# Fitting two helices to a Campylobacterota lipoprotein

How could a pair of helices hold a surface that mixed an aromatic ring, exposed backbone and charges of both signs? That was the problem posed by this site on a putative lipoprotein from a Campylobacterota bacterium. Every structure and binding effect described here was computed, not measured.

The target: MKPQPKKESWVVLIKSPKIKFHDIGYIIKDGEDVTLQLYSAGTAVESFEINHFICTRDGCMRKSSFNAEYLNSAYDDDLLKDLLMRRPIFDGKNLQKLQDGFEQKIKSKEYDILYKVTVDTLYFKDKKNHILFKLKRQ

The starting minibinder, 79 residues long: SAARQLTIRLLKEVIVAKHIRKAELKIAVARAKEQVRRYGGVSPELGRALKKNYKQNKAALARTKKQIASLQRMLREVQ

Backbone model:
């Protein structure tokens, strides 16, 4: 018997040059595949299905193409998946344990990231690229 | 190249999976349409819920069709 995909409900805040969103989302995990579904007023308005590619309502693209268009071209291919899985990013660079989670502060000439994960929250901010991504468990 | 051949194989695998999803959504759309026909008049609240479900399934089918087209274009470009 195959395990059913885990589905988690979150309040999702996205502020970036390309995307602004603040409402309910669901994160669906199925092995290494993860999907973020975004809802506005009870209606699905977008999804990000991540496997070997990233698929949205408008089609599919390579992970590097997604990063270049919507995030930052210097991010590794796994960045969005790691955020949705609430795992360390950049292979755990500068990982510091917290009482109820972890944080990473990652600076380069291409990005300036504060990333903090707790049991029921996630905070990701890249100050250089003006990207904010937050999750709060509903 | 090996990297190119891997990309081709992964595109084909995802396209197959999307065609399976498309077939599932066609069935879900038909079932949702029948639910609206049978029970859409029982109460205004139930009717709105059934129509919303029908519209959501139709939108999911439309998105899946766009994703297949996009993946097929990527496959043509890499071959």
């Amino acid at each position: 018997m195959k395990p059913q995909p885990k589905k988690e409900s979150w309040v999702v805040l996205i502020k970036s040059p390309k995307i602004k969103f603040h409402d309910i989302g669901y994160i669906i995990k199925d092995g290494e595949d993860v999907t973020l579904q975004l809802y506005s007023a009870g209606t699905a308005v977008e999804s990000f299905e991540i496997n070997h590619f990233i698929c949205t309502r408008d089609g599919c693209m390579r992970k590097s193409s997604f990063n270049a268009e919507y995030l930052n071209s210097a991010y590794d291919d796994d960045l969005l998946k790691d955020l949705l899985m609430r795992r360390p990013i950049f292979d755990g660079k500068n990982l510091q344990k917290l009482q109820d989670g972890f944080e990473q502060k990652i600076k380069s000439k291409e990005y300036d990231i504060l990333y903090k994960v707790t049991v029921d929250t996630l905070y990701f901010k890249d100050k250089k690229n003006h990207i904010l991504f937050k999750l709060k468990r509903q | 190249s090996a990297a190119r051949q891997l990309t081709i194989r992964l595109l084909k695998e995802v396209i197959v999976a999307k065609h399976i999803r498309k077939a599932e959504l066609k069935i879900a759309v038909a079932r949702a349409k029948e639910q609206v026909r049978r029970y859409g008049g029982v109460s205004p609240e139930l009717g709105r819920a059934l129509k919303k479900n029908y519209k959501q399934n139709k939108a999911a089918l439309a998105r899946t069709k766009k994703q297949i087209a996009s993946l097929q274009r990527m496959l043509r470009e890499v071959q």

The binder's first helix lay against target His52 and Phe53 and reached Glu49. Its second followed the target from Cys55 to Met61. Each mutant was made from the best design so far and compared with it, and only edits predicted to improve it were carried forward.

## The two helical faces

The first mutant combined Arg63Ala and Gln67Asn. Binder Arg63 had rested against target Arg57, while Gln67 had touched target Cys55, Gly59 and Cys60 and hydrogen-bonded to the Thr56 backbone. The prediction flagged the pair as probably indistinguishable from the start. Ala63 still met Arg57, and Asn67 bonded to the Gly59 backbone instead. Either both edits mattered little or their effects cancelled.

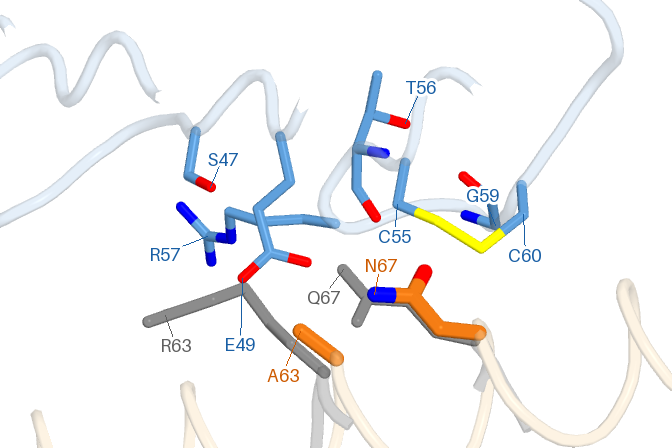
Gln67Asn and Arg63Ala near target Cys55, Thr56, Arg57, Gly59 and Cys60, with old side chains gray, new ones orange and target residues blue. Here and below, any dashes link polar atoms that lie close in one sampled model; the description keeps to bonds found in a majority of the models.

Thr7Ile and Leu11Ile changed the first helix, where Thr7 had grazed target Arg62 and Leu11 had leaned on target Phe53. Edited this way, the binder was expected to bind just as strongly. Each isoleucine repeated its predecessor's contact, apparently offering the target nothing new.

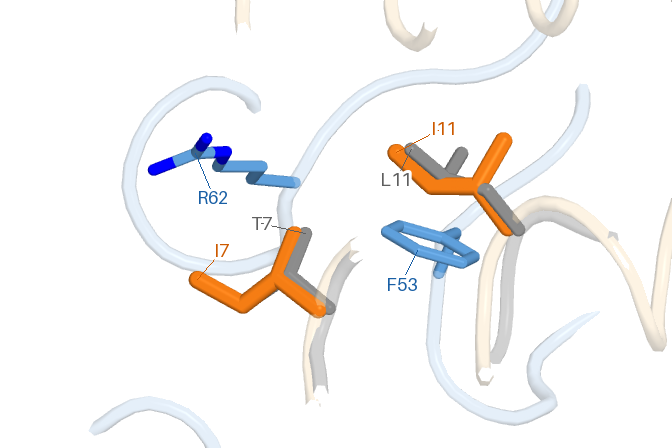
Leu11Ile and Thr7Ile beside target Phe53 and Arg62.

Val14Leu altered another neighbour of target Phe53. In this mutant, predicted binding was enhanced, and the edit was kept. Leu14 met the same ring, so no new partner explained the gain. Valine branches close to the backbone, and removing that branch may have suited the helix.

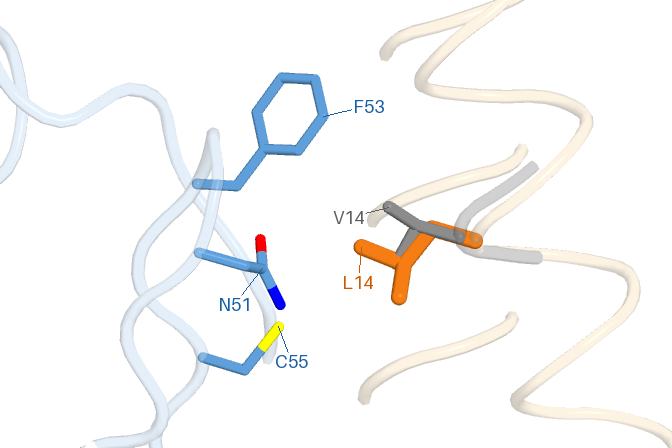
Val14Leu with target Asn51, Phe53 and Cys55.

Gln67Val and Val78Asp replaced the glutamine bonded to target Thr56 and a valine that skimmed target Arg62. This variant was predicted to be a far worse binder than the best design so far. It could not be placed reliably on the target, so I could neither describe new contacts nor divide the blame.

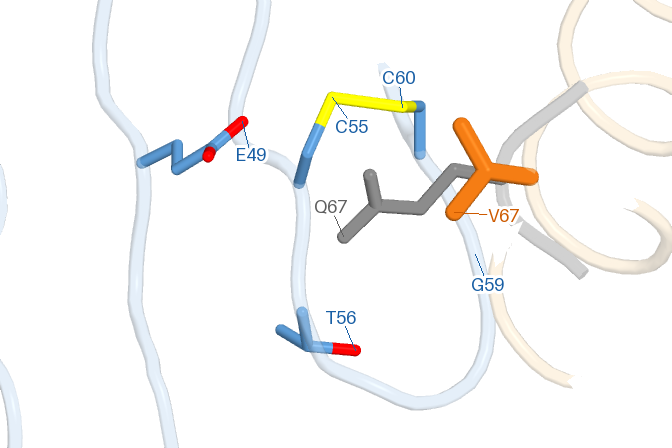
Gln67Val with target Cys55, Thr56, Gly59 and Cys60.

## Around target His52, Phe53 and Arg62

Thr7Glu returned to the threonine at the fringe of target Arg62. The modelled interface was plausibly far more stable, and Glu7 joined Leu14 in the best design so far. The glutamate formed a salt bridge with Arg62 and lay against target Phe53, while binder Met74 also reached Arg62. Since isoleucine had added no contact here, negative charge on a longer side chain was the likely advantage.

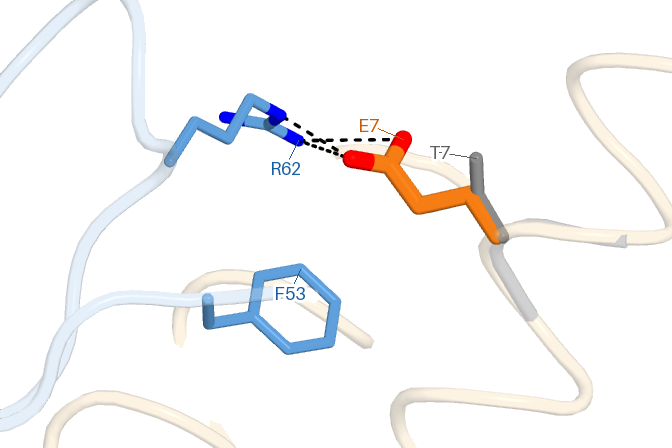
Thr7Glu beside target Phe53 and Arg62.

Leu10Asn put a small amide where leucine had covered target His52 and Phe53. It was flagged as probably no different in predicted binding. Asn10 touched both rings, suggesting that this position did not require a hydrophobic side chain.

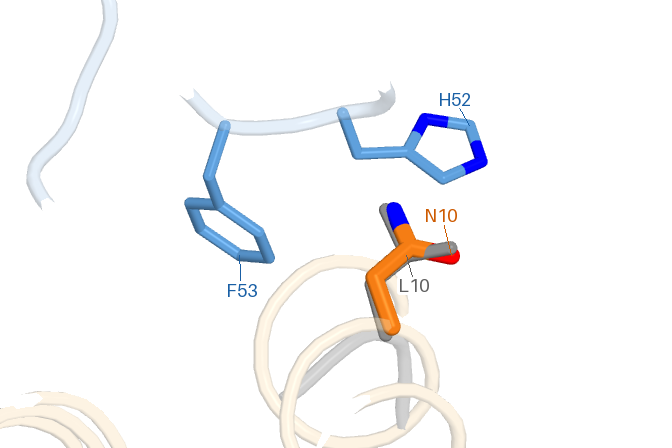
Leu10Asn beside target His52 and Phe53.

Leu10Gln and Gln67Leu exchanged residue types between that same site and the one bonded to target Thr56. With these edits, the binder was expected to bind less strongly. Gln10 gained a hydrogen bond to target His52, but Leu67, while keeping its neighbours, could not bond to Thr56. Binder Lys52 also lost a hydrogen bond to the target Gly42 backbone, and Met74 left target Arg62. The losses plausibly outweighed the gain, though neither edit was tested alone.

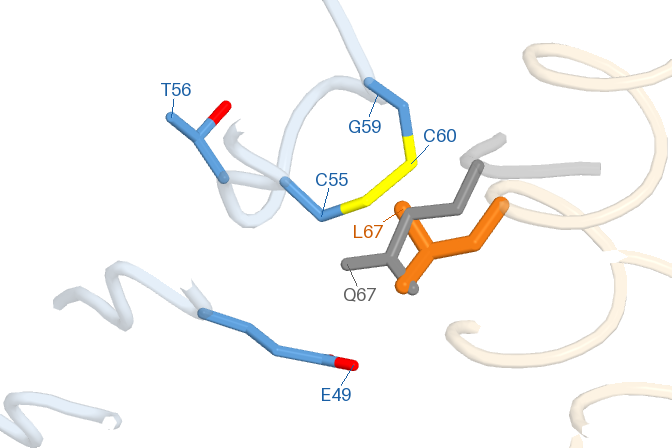
Gln67Leu with target Cys55, Thr56, Gly59 and Cys60.

## Target Thr56, Glu49 and the binder's free surface

Gln67Asn, now alone, shortened the amide side chain that had reached the target Thr56 backbone. The mutant's predicted binding was diminished. Asn67 retained target Gly59 and Cys60 but lost Cys55 and the hydrogen bond, and binder Leu10 slipped off target Phe53. In this background, the shorter reach seemed to loosen the fit.

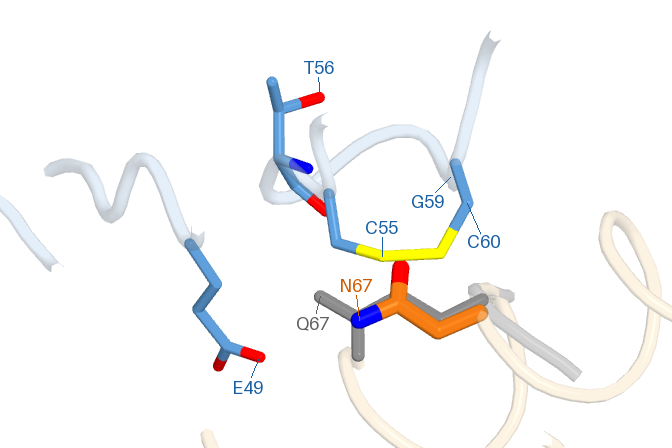
Gln67Asn with target Cys55, Thr56, Gly59 and Cys60.

Arg31Ile removed a charge from a binder position with no lasting partner on the target. The variant was computed to be as good a binder as the best design so far. Ile31 found no partner either, which probably explained the indifference.

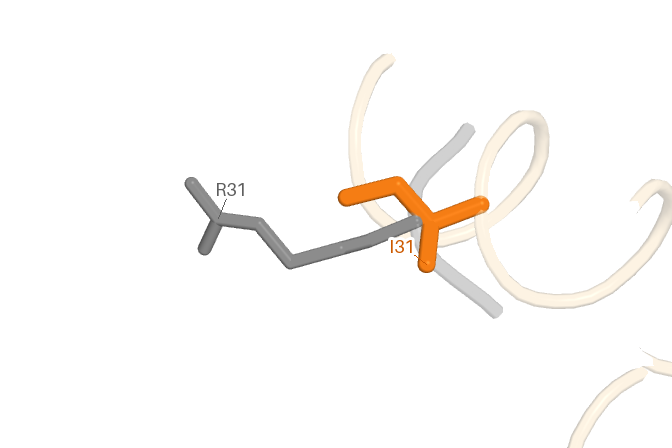
Arg31Ile, with no target residue near enough to be drawn.

Lys18His replaced the lysine that formed a salt bridge with target Glu49. Afterwards, the modelled interface was plausibly less stable. His18 only brushed target Cys55 and Cys60, and binder Leu10 lost target Phe53. Histidine, shorter and mostly uncharged, was probably a poor match for the carboxylate. Binder Arg21 took over the pairing with Glu49, apparently without making up the loss.

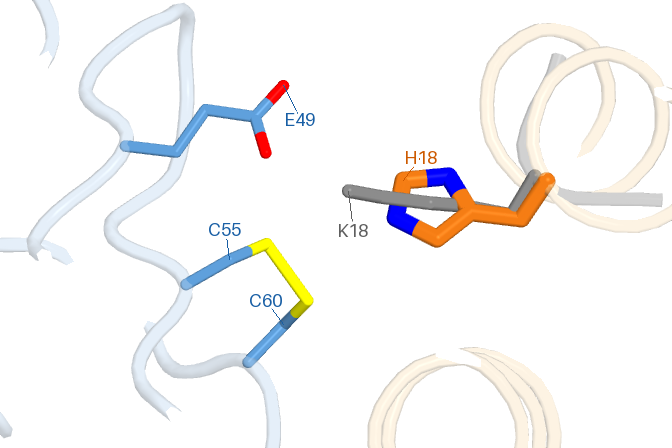
Lys18His with target Glu49, Cys55 and Cys60.

## From target Phe53 to the Arg57 loop

Leu11Ile and Ala30Lys changed a leucine against target Phe53 and an alanine outside the interface. The prediction flagged them as probably level with the best design so far. Ile11 kept the ring contact and Lys30 stayed unengaged, so either leucine or its isomer seemed adequate at position 11.

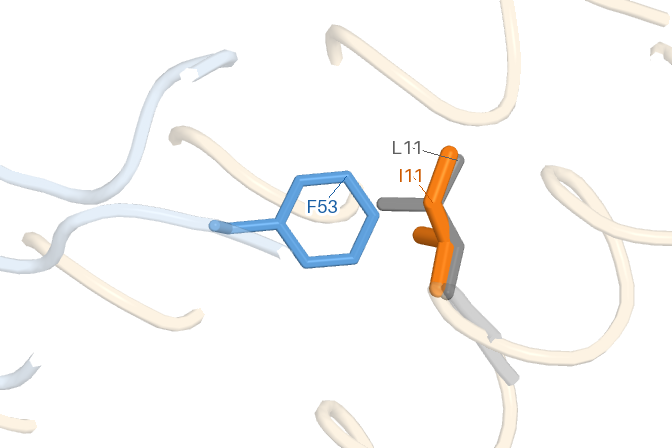
Leu11Ile beside target Phe53.

Leu14Met and Gln67Asn changed a contact with target Phe53 together with the hydrogen-bond partner of target Thr56. So edited, the binder was expected to bind far less strongly. Met14 touched target Asn51 as well as Phe53, but the Thr56 bond vanished, binder Leu10 left Phe53, and binder Lys66 left target Asp58. Gln67Asn alone had cost less in the same design, so methionine probably added to the damage, perhaps by shifting how the helices sat.

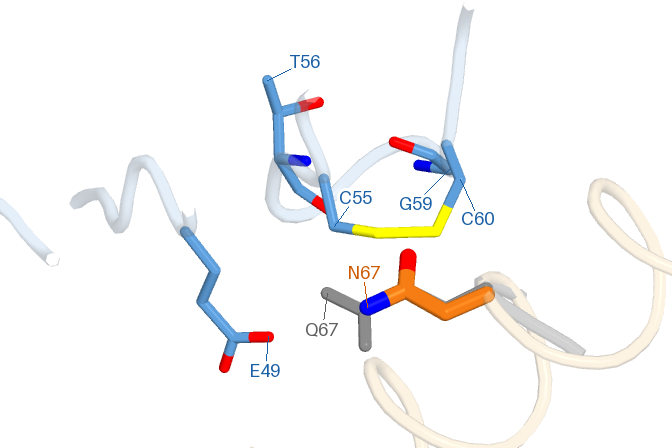
Gln67Asn among target Glu49, Cys55, Thr56, Gly59 and Cys60.

Arg31Ile and Arg63Ala removed two binder arginines, the first unengaged and the second lying against target Arg57. Predicted binding was enhanced in this mutant, and both edits were carried forward. Ala63 still touched Arg57, and binder Lys66 gained a salt bridge with target Asp58. Because Arg31Ile alone had changed little, Arg63Ala was the likelier cause, plausibly by relieving repulsion between two positive charges. In the first mutant, Gln67Asn may have masked that benefit.

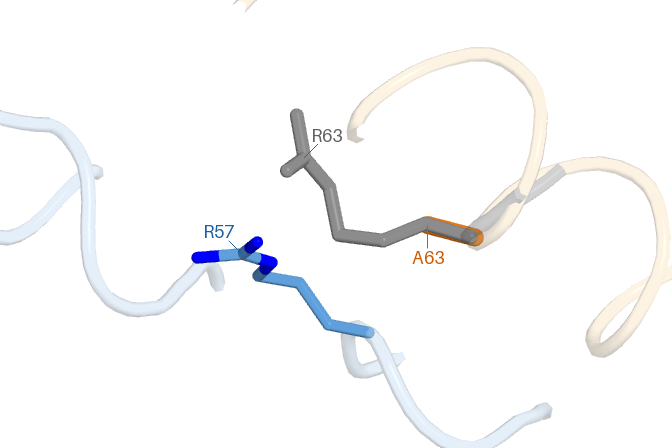
Arg63Ala beside target Arg57.

Thr64Val swapped a hydroxyl for a methyl group at a position that had no consistent hold on the target. The variant was predicted to be an equally good binder. Val64 also stayed clear, so sitting next to an interface residue apparently gave it little influence.

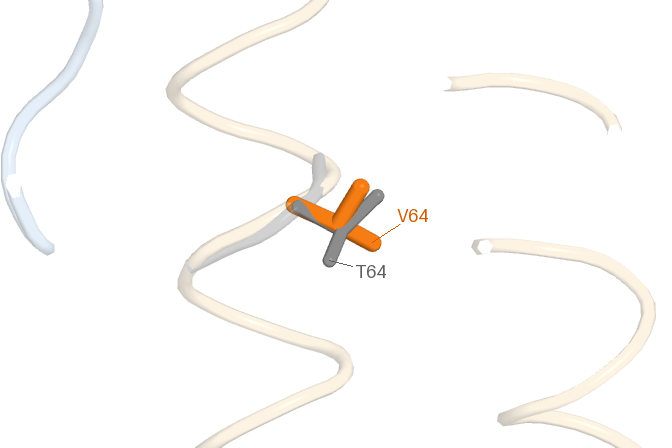
Thr64Val, with no target residue close enough to appear.

Leu14Ser put a small polar residue in place of the leucine against target Phe53. The modelled interface was plausibly as stable as before. Ser14 still touched the ring, although binder Glu7 no longer did. This argued against hydrophobic bulk as the reason leucine had beaten valine, since serine lacked that bulk but likewise had no branch near the backbone.

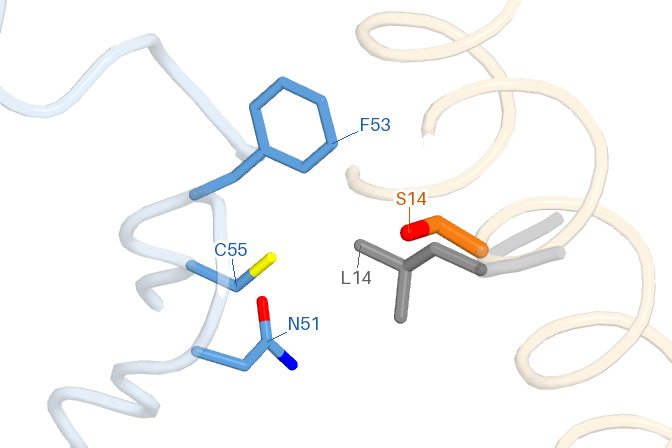
Leu14Ser with target Asn51, Phe53 and Cys55.

## Along target Asp58, Gly59 and Cys60

Leu10Ile came with Ser70Asn. Leu10 had touched target His52 and Phe53, while Ser70 had sat against target Gly59 and hydrogen-bonded to the Cys60 backbone. The prediction flagged the pair as probably looser. Asn70 kept the bond, but Ile10 held only His52. Binder Leu71 gained Phe53 as Glu7 lost it, and the bridge from binder Lys66 to target Asp58 broke. Either isoleucine's shape or asparagine's extra bulk could have disturbed the fit.

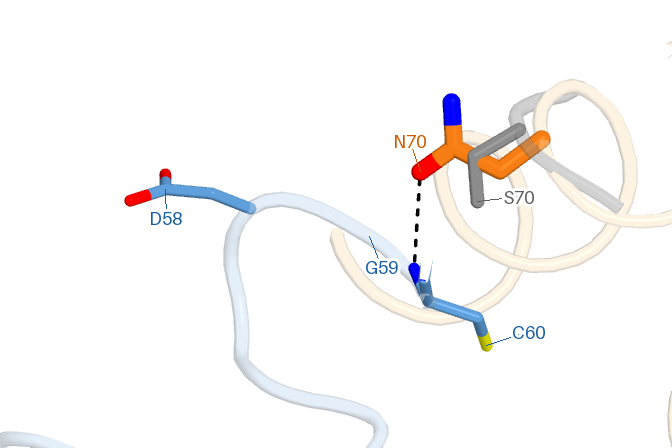
Ser70Asn with target Asp58, Gly59 and Cys60.

Gln67Asn was then made in the design carrying Ala63, again replacing the glutamine bonded to target Thr56. With this edit, the binder was expected to bind just as strongly. Asn67 lost the bond but kept target Cys55, Gly59 and Cys60, and nothing was lost elsewhere. The bond thus seemed dispensable when the surrounding contacts held.

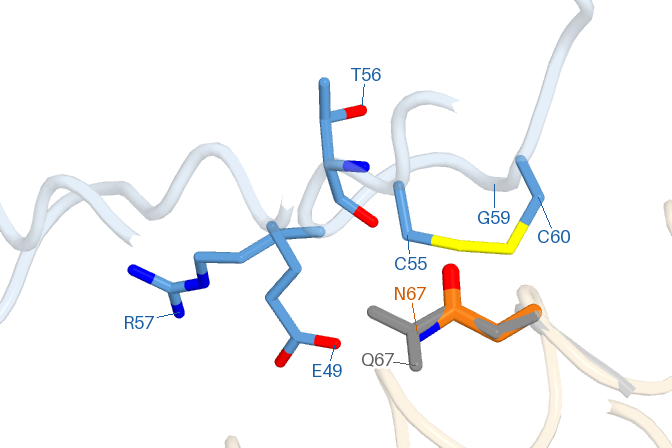
Gln67Asn with target Cys55, Thr56, Arg57, Gly59 and Cys60.

Ala17Lys and Lys66Arg changed an alanine without a regular partner and the lysine paired with target Asp58. The mutant's predicted binding was preserved. Lys17 remained free, while Arg66 stayed against Asp58 and traded the salt bridge for a hydrogen bond to the target Arg57 backbone, perhaps an even exchange.

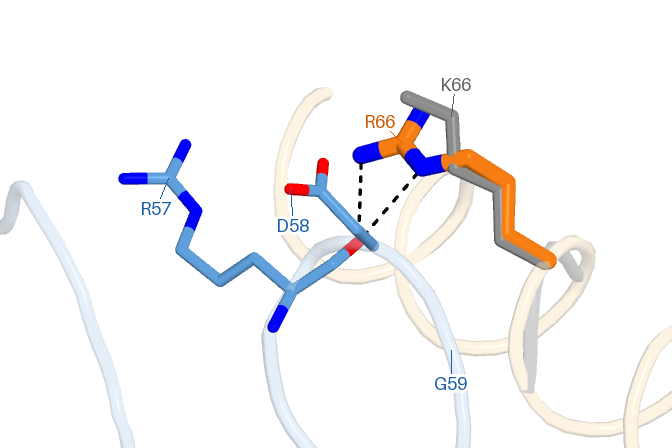
Lys66Arg with target Arg57, Asp58 and Gly59.

## The whole interface

The best design overall carried Thr7Glu, Val14Leu, Arg31Ile and Arg63Ala. It was predicted to bind far better than the start, with a confidently modelled interface.

Its sequence: SAARQLEIRLLKELIVAKHIRKAELKIAVAIAKEQVRRYGGVSPELGRALKKNYKQNKAALAATKKQIASLQRMLREVQ

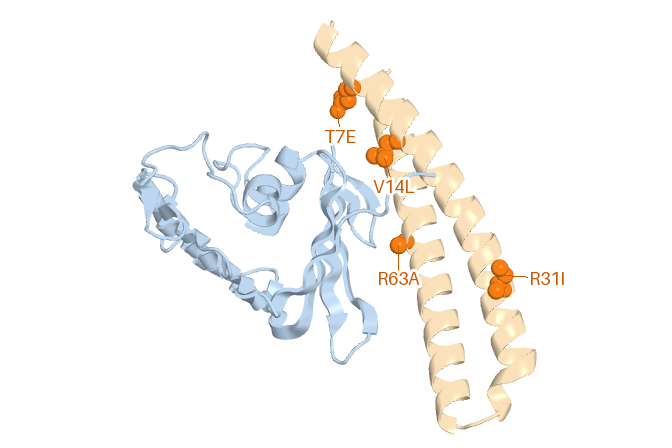
The final complex, with the target pale blue, the binder pale orange and the side chains that differ from the start as orange spheres.

So what did this target want? The predictions favored matched charges: binder Glu7 for target Arg62, Lys18 for target Glu49, lysine or arginine at 66 for target Asp58, and a small neutral residue at 63 beside target Arg57. They favored surrounding target Phe53, here with binder Glu7, Leu10, Leu11, Leu14 and Met74, although asparagine at 10, isoleucine at 11 and serine at 14 were each tolerated. Along the target's Cys55 to Cys60 stretch, binder Gln67 and Ser70 supplied hydrogen bonds to the backbone, with Leu71 alongside. Glutamine was the dependable choice at 67, where asparagine matched it only in designs carrying Ala63.

The predictions argued against histidine at 18, valine at 14 and probably arginine at 63. Hydrophobic residues at 67, methionine at 14, aspartate at 78 and the pairing of Ile10 with Asn70 also deserved caution, though each was seen only in a double mutant.